# Fitting a nanobody to an oily surface on a Gly d 2.02-like protein

How does a binder grip a surface that offers few polar side chains to pair with? The target is a mite group 2 allergen Gly d 2.02-like protein from Diabrotica, and the site is a stretch of strands and loops rich in aromatic, aliphatic and proline residues. Burying such groups can pay well, provided the two surfaces fit.

The target sequence is: MNYYHVLTVLVVLVGYSSSTRVLQCPSGGALPTVEIVSNNVRCVQSPCMVYSGAPAYININFTATDNMPSITPKYIATSFGLPVPYPVGSNACPEITNVVCPITKGQLVSYTHKMVIPFFLPRITVGLSITFVNDADKSEIFCFTTDVQVQ

The starting nanobody is: QVQLVESGGGLVQTGGSLRLSCAASGRTSSILMMGWFRQAPGKEREFVSSIFVAVGITFYANSVKGRFTISRDNAKNTVYLQMNSLKAEDTAVYYCAAHDPLLDEEDENDAGVYWGQGTQVTVSS

The predicted pose of the binder on its target:
Amino acid sequence: MNYYHVLTVLVVLVGYSSSTRVLQCPSGGALPTVEIVSNNVRCVQSPCMVYSGAPAYININFTATDNMPSITPKYIATSFGLPVPYPVGSNACPEITNVVCPITKGQLVSYTHKMVIPFFLPRITVGLSITFVNDADKSEIFCFTTDVQVQ
Amino acid sequence: QVQLVESGGGLVQTGGSLRLSCAASGRTSSILMMGWFRQAPGKEREFVSSIFVAVGITFYANSVKGRFTISRDNAKNTVYLQMNSLKAEDTAVYYCAAHDPLLDEEDENDAGVYWGQGTQVTVSS
């Protein structure tokens, strides 16, 4: 009787997508499509390599599950188990590239953020979580996390 | 715009102590990190210490760990560098720096970083 793991082959095939494999937040919701790019190199999965003093581009795509007048982005950098709010502004709408707020249920939404990595950090790994909040009702649209390794 | 003003440099003997201050003014509400760098004559500017200003998490270069302590007073928008057990190799111009991720490369330099003018620390035998 063979207990070969056919599922092992399927896991390898998932690793060839153009997206970055990110982790669910404890809230457990569906994940958006994420791409993190630094020095023109796409991050395949956590940890994502980023470079002190250089930009990292965070590209996010998701389908709106509800009407949204605007979106509040929340970036949290976790260092030594302590969450640090990362300032990204109060409104994601100016960084949405394919549609204009207000957003209609069913629309595909594409978001791009240029995140400049501070050179105030030594070589460390920081946990990054990104949450989008629907401003209509303050509900979570999604949350994902990945480790970022600063070079 | 953010302006940084350092103070507290000077001449001190080996084994002595100094406390540097850096006061930030202007648009300070989105400053994520502040820190200290130093540059000795003929050498590259090097990292000394930094702090996440909102939560107080600190980082140190190996060469100063255990001797230097960075701290903050957020009511004054000021960070401090307590330098103890000073050595001749600590002689340098010390620069305060601030990182604001909402300010982009057009304001001062790439990465939204502002620099102070520097304060001289000289450690003599």
């Amino acid at each position: 009787m063979n207990y070969y793991h056919v599922l092992t082959v399927l896991v390898v095939l998932v690793g060839y997508s153009s997206s970055t494999r990110v982790l669910q937040c404890p809230s457990g919701g569906a994940l958006p499509t994420v791409e993190i790019v630094s020095n023109n190199v796409r991050c395949v999965q956590s940890p994502c390599m980023v470079y002190s003093g250089a930009p990292a581009y965070i590209n996010i795509n998701f389908t709106a599950t509800d009407n949204m007048p605007s979106i509040t982005p929340k970036y949290i950098a976790t260092s030594f188990g302590l969450p640090v709010p990362y300032p990204v502004g109060s409104n994601a709408c100016p960084e949405i590239t394919n549609v204009v707020c207000p957003i209609t249920k069913g629309q595909l939404v594409s978001y791009t953020h240029k995140m400049v990595i501070p050179f105030f950090l030594p070589r460390i790994t920081v946990g990054l979580s990104i949450t989008f909040v629907n401003d209509a009702d303050k509900s979570e649209i999604f949350c994902f996390t990945t480790d970022v390794q600063v070079q | 715009q953010v302006q940084l003003v350092e103070s507290g440099g000077g001449l001190v003997q080996t084994g002595g102590s100094l406390r540097l201050s850096c006061a930030a003014s202007g648009r300070t509400s989105s400053i994520l990190m502040m820190g200290w760098f130093r540059q000795a004559p003929g050498k590259e500017r090097e990292f000394v210490s930094s702090i996440f200003v909102a939560v107080g998490i600190t980082f140190y270069a190996n060469s100063v760990k255990g001797r230097f302590t960075i701290s903050r007073d957020n009511a004054k928008n000021t960070v401090y560098l307590q330098m103890n057990s000073l050595k001749a190799e600590d002689t340098a111009v010390y620069y305060c720096a601030a990182h604001d991720p909402l300010l982009d490369e057009e304001d001062e330099n790439d990465a939204g970083v502002y620099w102070g003018q520097g304060t001289q620390v000289t450690v003599s035998s």

Residues are numbered sequentially along each chain, with no antibody numbering scheme. Every structure here, and every rise or fall in affinity, is a computed estimate rather than a measurement. Each mutant is built on, and compared with, the best design so far, called the template. Swaps are always in the nanobody.

## What do F52M, I57V, F59E and L102Y do?

Predicted affinity is much lower, and the template stays. In the template's CDR2, F52 lies against the target's V84 and L121, I57 against S79, F80 and L82, and F59 against F80, L121, P122 and I124. L102 in CDR3 meets target P87 and V88. The mutant has no reliable pose. A charged glutamate among oily groups is a plausible liability, but the swaps cannot be judged separately.

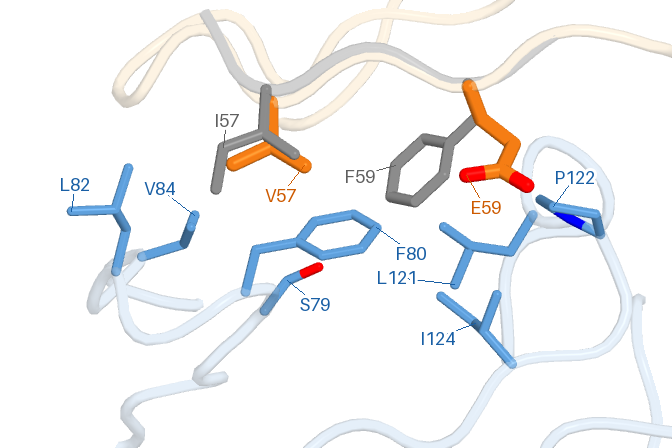
F59E and I57V are laid onto the template's pose near target F80, L82, P122 and I124, with old side chains gray, new ones orange and target residues blue. Only one of the repeated predictions is pictured each time, with dashes for its possible hydrogen bonds; the description keeps to bonds found in a majority of the models.

## How does the nanobody take L32P and F59Q?

The pair brings a large drop in predicted affinity and is set aside. L32 in CDR1 normally rests on the target's Y86 and P87. Proline restricts the loop's backbone, while glutamine puts a polar amide where F59 covers target F80 and P122. Either could matter, though the mutant's placement is too uncertain to tell.

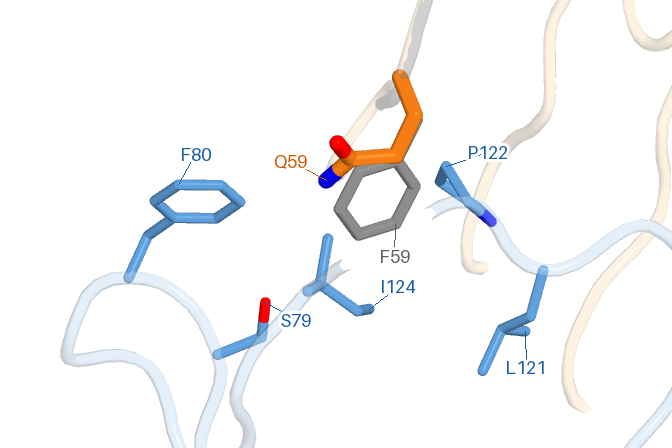
F59Q is shown with target F80, L121, P122 and I124.

## What comes of M33R, F52Q, V55P and F59Y?

Predicted affinity falls far below that of the template, which is kept. M33 in CDR1 touches the target's F120 and L121, and V55 in CDR2 joins F52 on target V84. The swaps bring a charge, an amide, a backbone constraint and a hydroxyl to nonpolar contacts. No dependable pose emerges, so even the modest F59Y cannot be blamed or cleared.

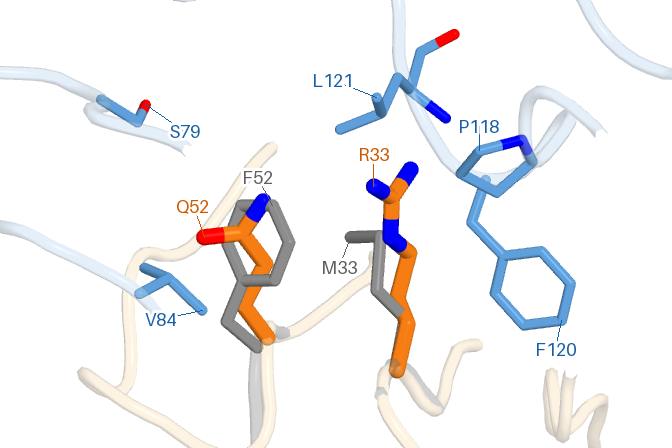
M33R and F52Q are laid onto the template's pose beside target V84, F120 and L121.

## What happens with G35R and V55F?

This mutant has much lower predicted affinity and is dropped. G35 in CDR1 only grazes the target's F120, perhaps because having no side chain leaves room for that ring. Arginine adds bulk and charge there, and phenylalanine enlarges the side chain facing target V84. Crowding is a reasonable guess, with no trustworthy pose to confirm it.

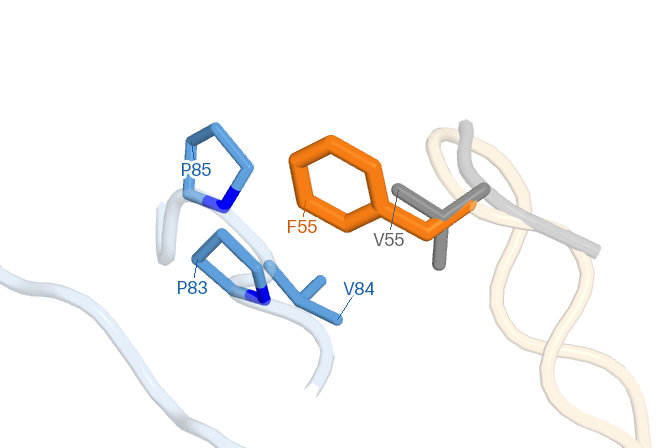
V55F is laid onto the template's pose next to target P83, V84 and P85.

## What is the effect of G35W and A98W?

Predicted affinity is again far lower, so the template stands. Both original residues merely brush the target's F120. W35 gains contact with target P118 and a hydrogen bond to the F120 backbone, while W98 in CDR3 finds no steady partner. The nanobody shifts, however: L32 loses target P87, M33 loses F120, and framework residue F37 loses F119. The added bulk seems to cost more in overall fit than it earns locally.

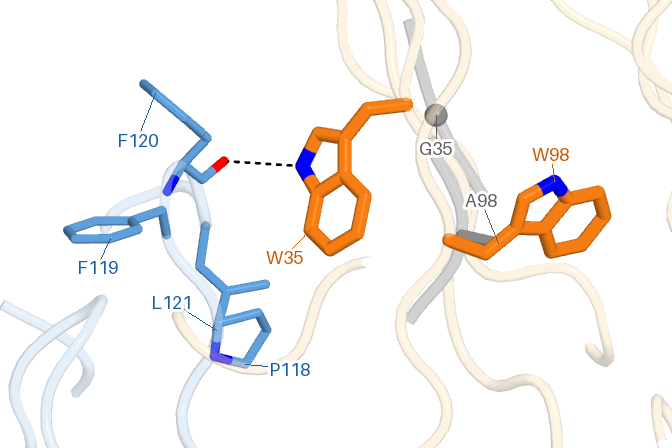
G35W and A98W are shown with target P118, F119, F120 and L121.

## Where do S30K and L102M lead?

They lead to lower predicted affinity, and neither is kept. S30 in CDR1 sits against the target's P87, which lysine hardly reaches. M102 retains leucine's contacts with target P87 and V88 and extends to G89. The looser contact at position 30, or the greater flexibility of both new side chains, may outweigh that extra reach.

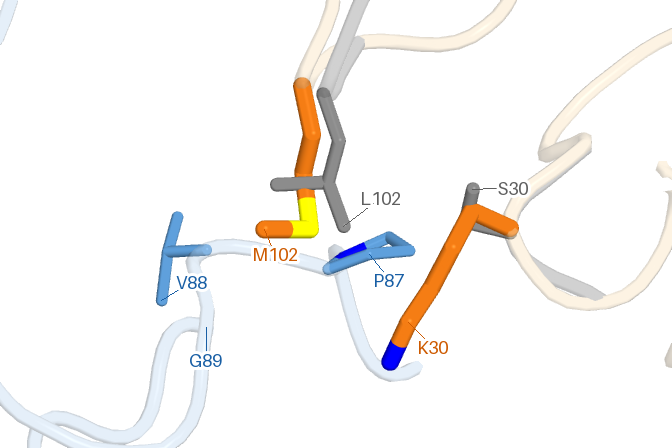
L102M and S30K are shown with target P87, V88 and G89.

## How do S30T and F52R fare?

Predicted affinity drops steeply, leaving the template in place. Threonine adds only a methyl group beside the target's P87, whereas arginine replaces the ring on target V84 and L121 with a long, charged chain. Chemistry makes F52R the likelier cause, but the swaps come together and yield no credible pose.

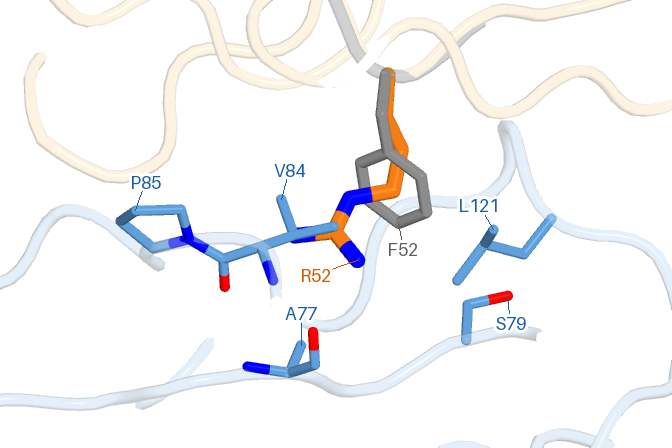
F52R is laid onto the template's pose among target S79, V84, P85 and L121.

## What follows from A54S and H99F?

Predicted affinity is higher, and this mutant becomes the template. H99 in CDR3 touches the target's P118 and F120, and F99 keeps both while adding V116. A ring of similar size without histidine's polar nitrogens plausibly suits these neighbors better. In CDR2, A54 has no steady contact, while S54 lightly touches target V84 and P85, so it may contribute too.

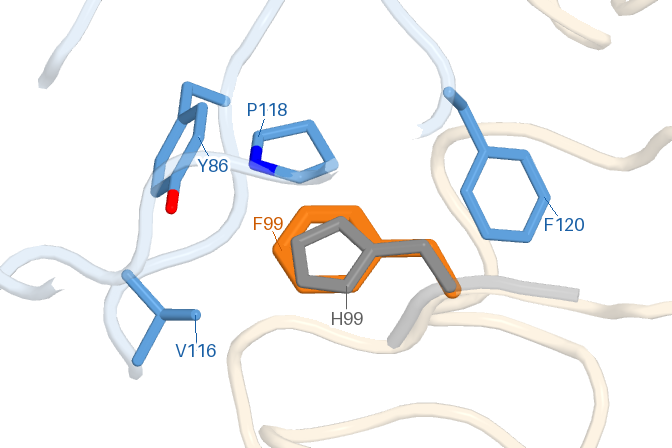
H99F is shown with target Y86, V116, P118 and F120.

## What do S30D, L32D, F59L and D110N change?

The result is a much lower predicted affinity, and the template is unchanged. The aspartates put negative charge where S30 and L32 meet the target's P87, with no positive partner among their contacts. Leucine gives up the broad ring of F59, and D110N neutralizes a CDR3 residue that skims target F119. Burying charge could be costly, but the pose is too uncertain to show it.

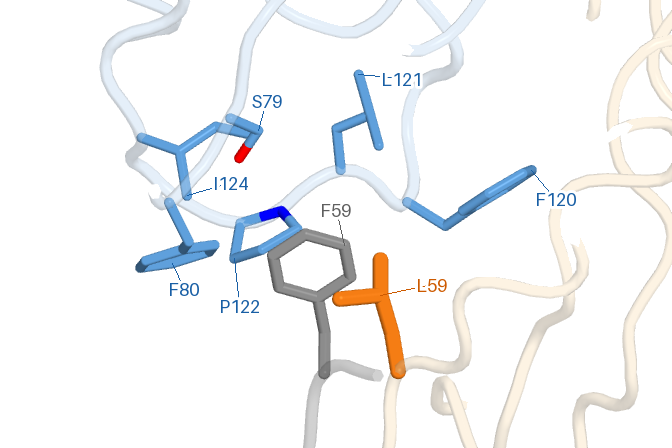
F59L is shown with target F80, L121, P122 and I124.

## How does the site respond to L32Y and M33W?

Predicted affinity sinks well below the template's, and both swaps are discarded. They place large aromatics side by side in CDR1, where L32 meets the target's Y86 and P87 and M33 meets F120 and L121. Tryptophan may be too big, or tyrosine's hydroxyl may lack a partner. Without a reliable pose, the question stays open.

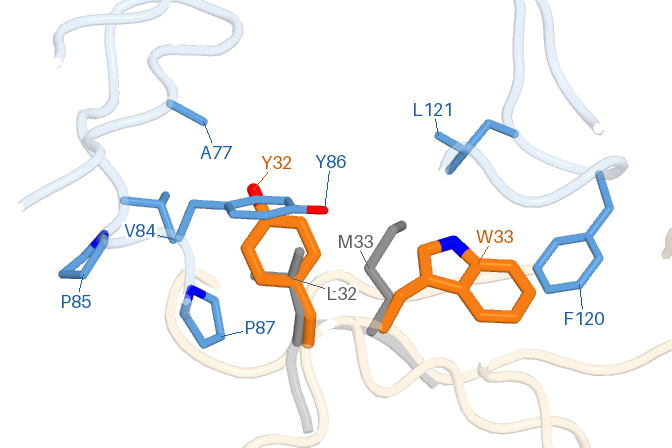
L32Y and M33W are shown with target Y86, P87, F120 and L121.

## What results from M33F and A111I?

A large fall in predicted affinity results, and the template is retained. F33 keeps methionine's contact with the target's L121 but loses F120. Position 111 in CDR3 stays marginal, brushing target V116 and P118 in place of G53 and V116. Elsewhere, L32 loses target P87, framework F47 loses F120, and S50 in CDR2 loses its hydrogen bond to the F120 backbone. A rigid ring at 33 may disturb the seating of F120.

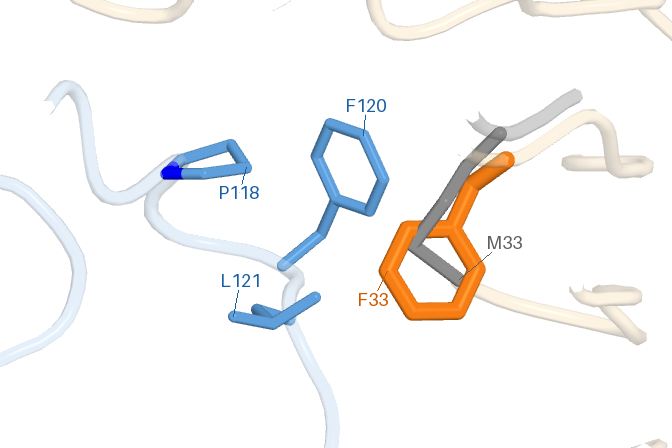
M33F is shown with target P118, F120 and L121.

## What about S30H and F99W?

Predicted affinity is lower, so the template keeps S30 and F99. Histidine, like lysine earlier, makes only faint contact with the target's P87. W99 holds on to target P118 and F120 but trades V116 for Y86, and S50 no longer packs against F120. The larger ring may fit less neatly, although S30H could also account for the loss.

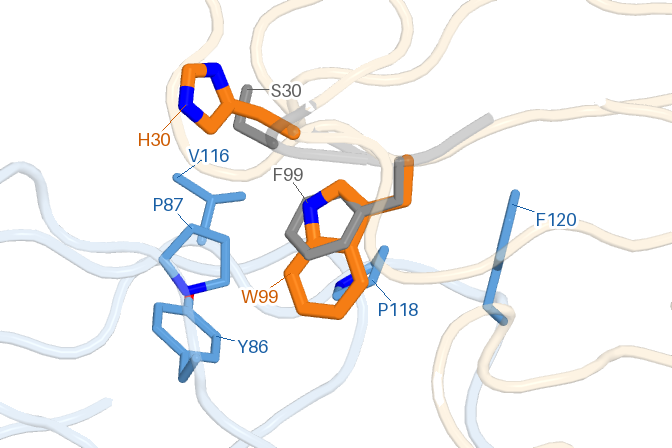
F99W and S30H are shown with target Y86, P87, V116, P118 and F120.

## What do L32F and L103A bring?

They bring higher predicted affinity, and both pass into a new template. F32 keeps leucine's contacts with the target's Y86 and P87 and spreads onto V84 and P85, as a flat, nonpolar ring can along a proline-rich stretch. Position 103 in CDR3 has no steady target contact before or after. That points to L32F, though an indirect effect of L103A remains possible.

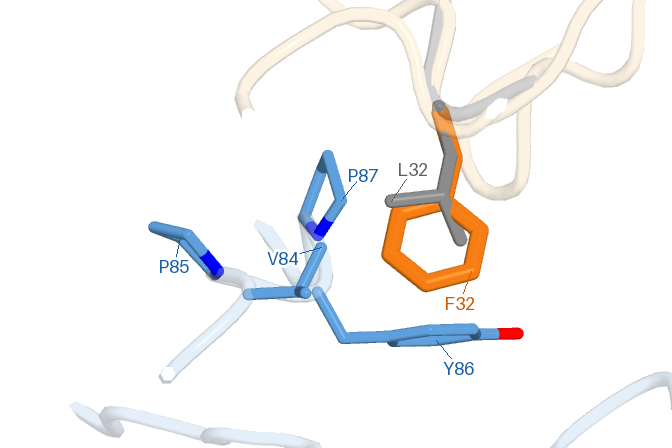
L32F is shown with target V84, P85, Y86 and P87.

## How do M33L, M34V, T58A and V113T play out?

Predicted affinity rises, making this mutant the template. L33 keeps the target's F120 and L121 and adds P118, suggesting that a branched aliphatic chain fits where aromatic ones may not. Position 34 in CDR1 still only grazes F120, and 58 in CDR2 has no steady contact either way. In CDR3, V113T moves the contact from target F120 to F119, which framework W115 also engages.

There are losses too: the hydrogen bond from S50 goes, as do the contacts of F59 with target L121 and of F99 with Y86. No single swap can take the credit for the net gain.

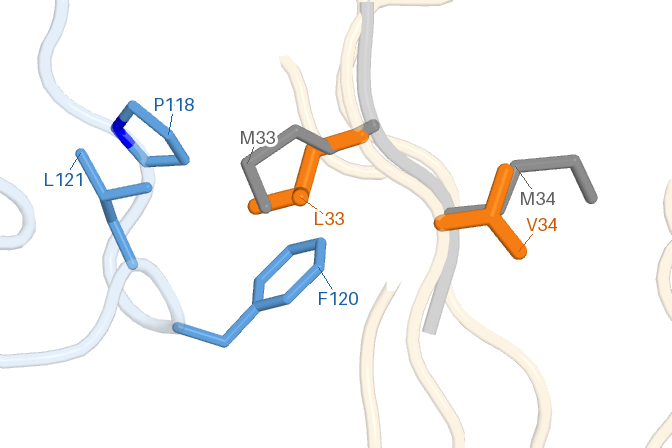
M33L and M34V are shown with target P118, F120 and L121.

## What happens when F52L joins F99P?

Predicted affinity is much lower, and the template holds. L52 loses the contacts that F52 makes with the target's V84 and L121. P99 still meets target P118 and F120 but misses V116. Meanwhile F32 leaves target V84 and P85 for P118, and S30 loses P87. Removing both rings appears to loosen the neighboring packing, even with nonpolar replacements.

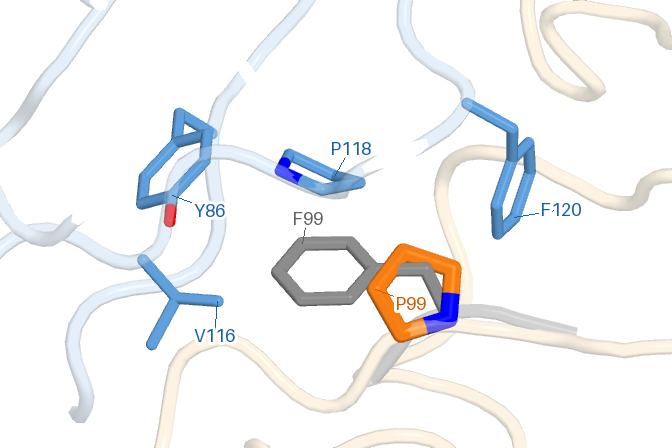
F99P is shown with target Y86, V116, P118 and F120.

## What is the outcome of F32V, V34W, F52K and F99K?

Predicted affinity falls sharply, and the swaps are not adopted. Valine shrinks the side chain lying along target V84 to P87, tryptophan adds bulk near F120, and lysines replace the rings facing target L121 and P118. Lost packing and buried charge are both plausible causes, but the mutant has no dependable pose.

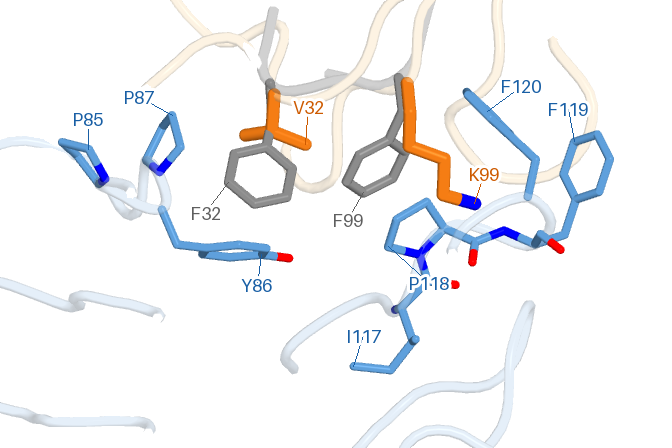
F99K and F32V are laid onto the template's pose near target Y86, P87, P118 and F120.

## Which design comes out ahead?

The best design carries L32F, M33L, M34V, A54S, T58A, H99F, L103A and V113T. Its predicted affinity is much higher than that of the starting nanobody, and its interface is modelled with confidence.

Its sequence is: QVQLVESGGGLVQTGGSLRLSCAASGRTSSIFLVGWFRQAPGKEREFVSSIFVSVGIAFYANSVKGRFTISRDNAKNTVYLQMNSLKAEDTAVYYCAAFDPLADEEDENDAGTYWGQGTQVTVSS

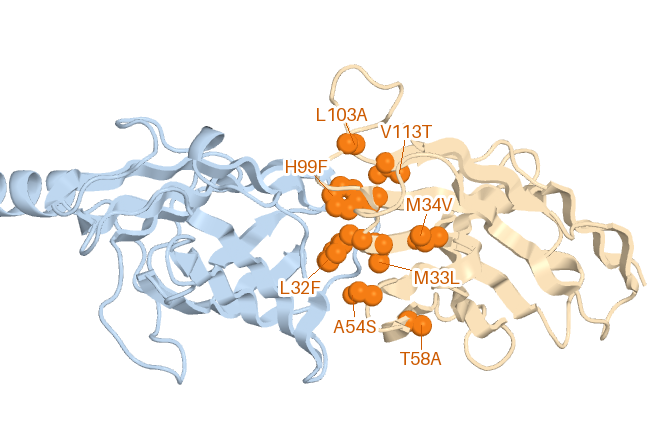
The final complex shows the target in pale blue and the nanobody in pale orange, with side chains that differ from the start as orange spheres.

## What does this target want from a binder?

The predictions favor close nonpolar packing around the target's F120 and along its V84 to V88 stretch. The nanobody's L33, F37, S50, A97 and F99 surround F120, while F37, T113 and W115 cover F119. Leucine is favored at 33, phenylalanine at 99, and glycine at 35, where it probably leaves needed room. The hydrogen bond from S50 appears dispensable.

Along the second stretch, the predictions favor phenylalanine at 32 and a small serine at 30, supported by V55, P101 and L102. In CDR2, F52 bridges target V84 and L121, while I57 and F59 cover the area around target F80. Every mutant that replaces F52 or F59 has much lower predicted affinity, though none changes either alone.

The predictions argue against charged side chains at these oily contacts, large aromatics at 33 and 35, and giving up the phenylalanines at 32, 52, 59 and 99. Because the swaps always come in groups, these preferences are inferences. They suggest that a new contact is worth having when the surrounding packing largely survives.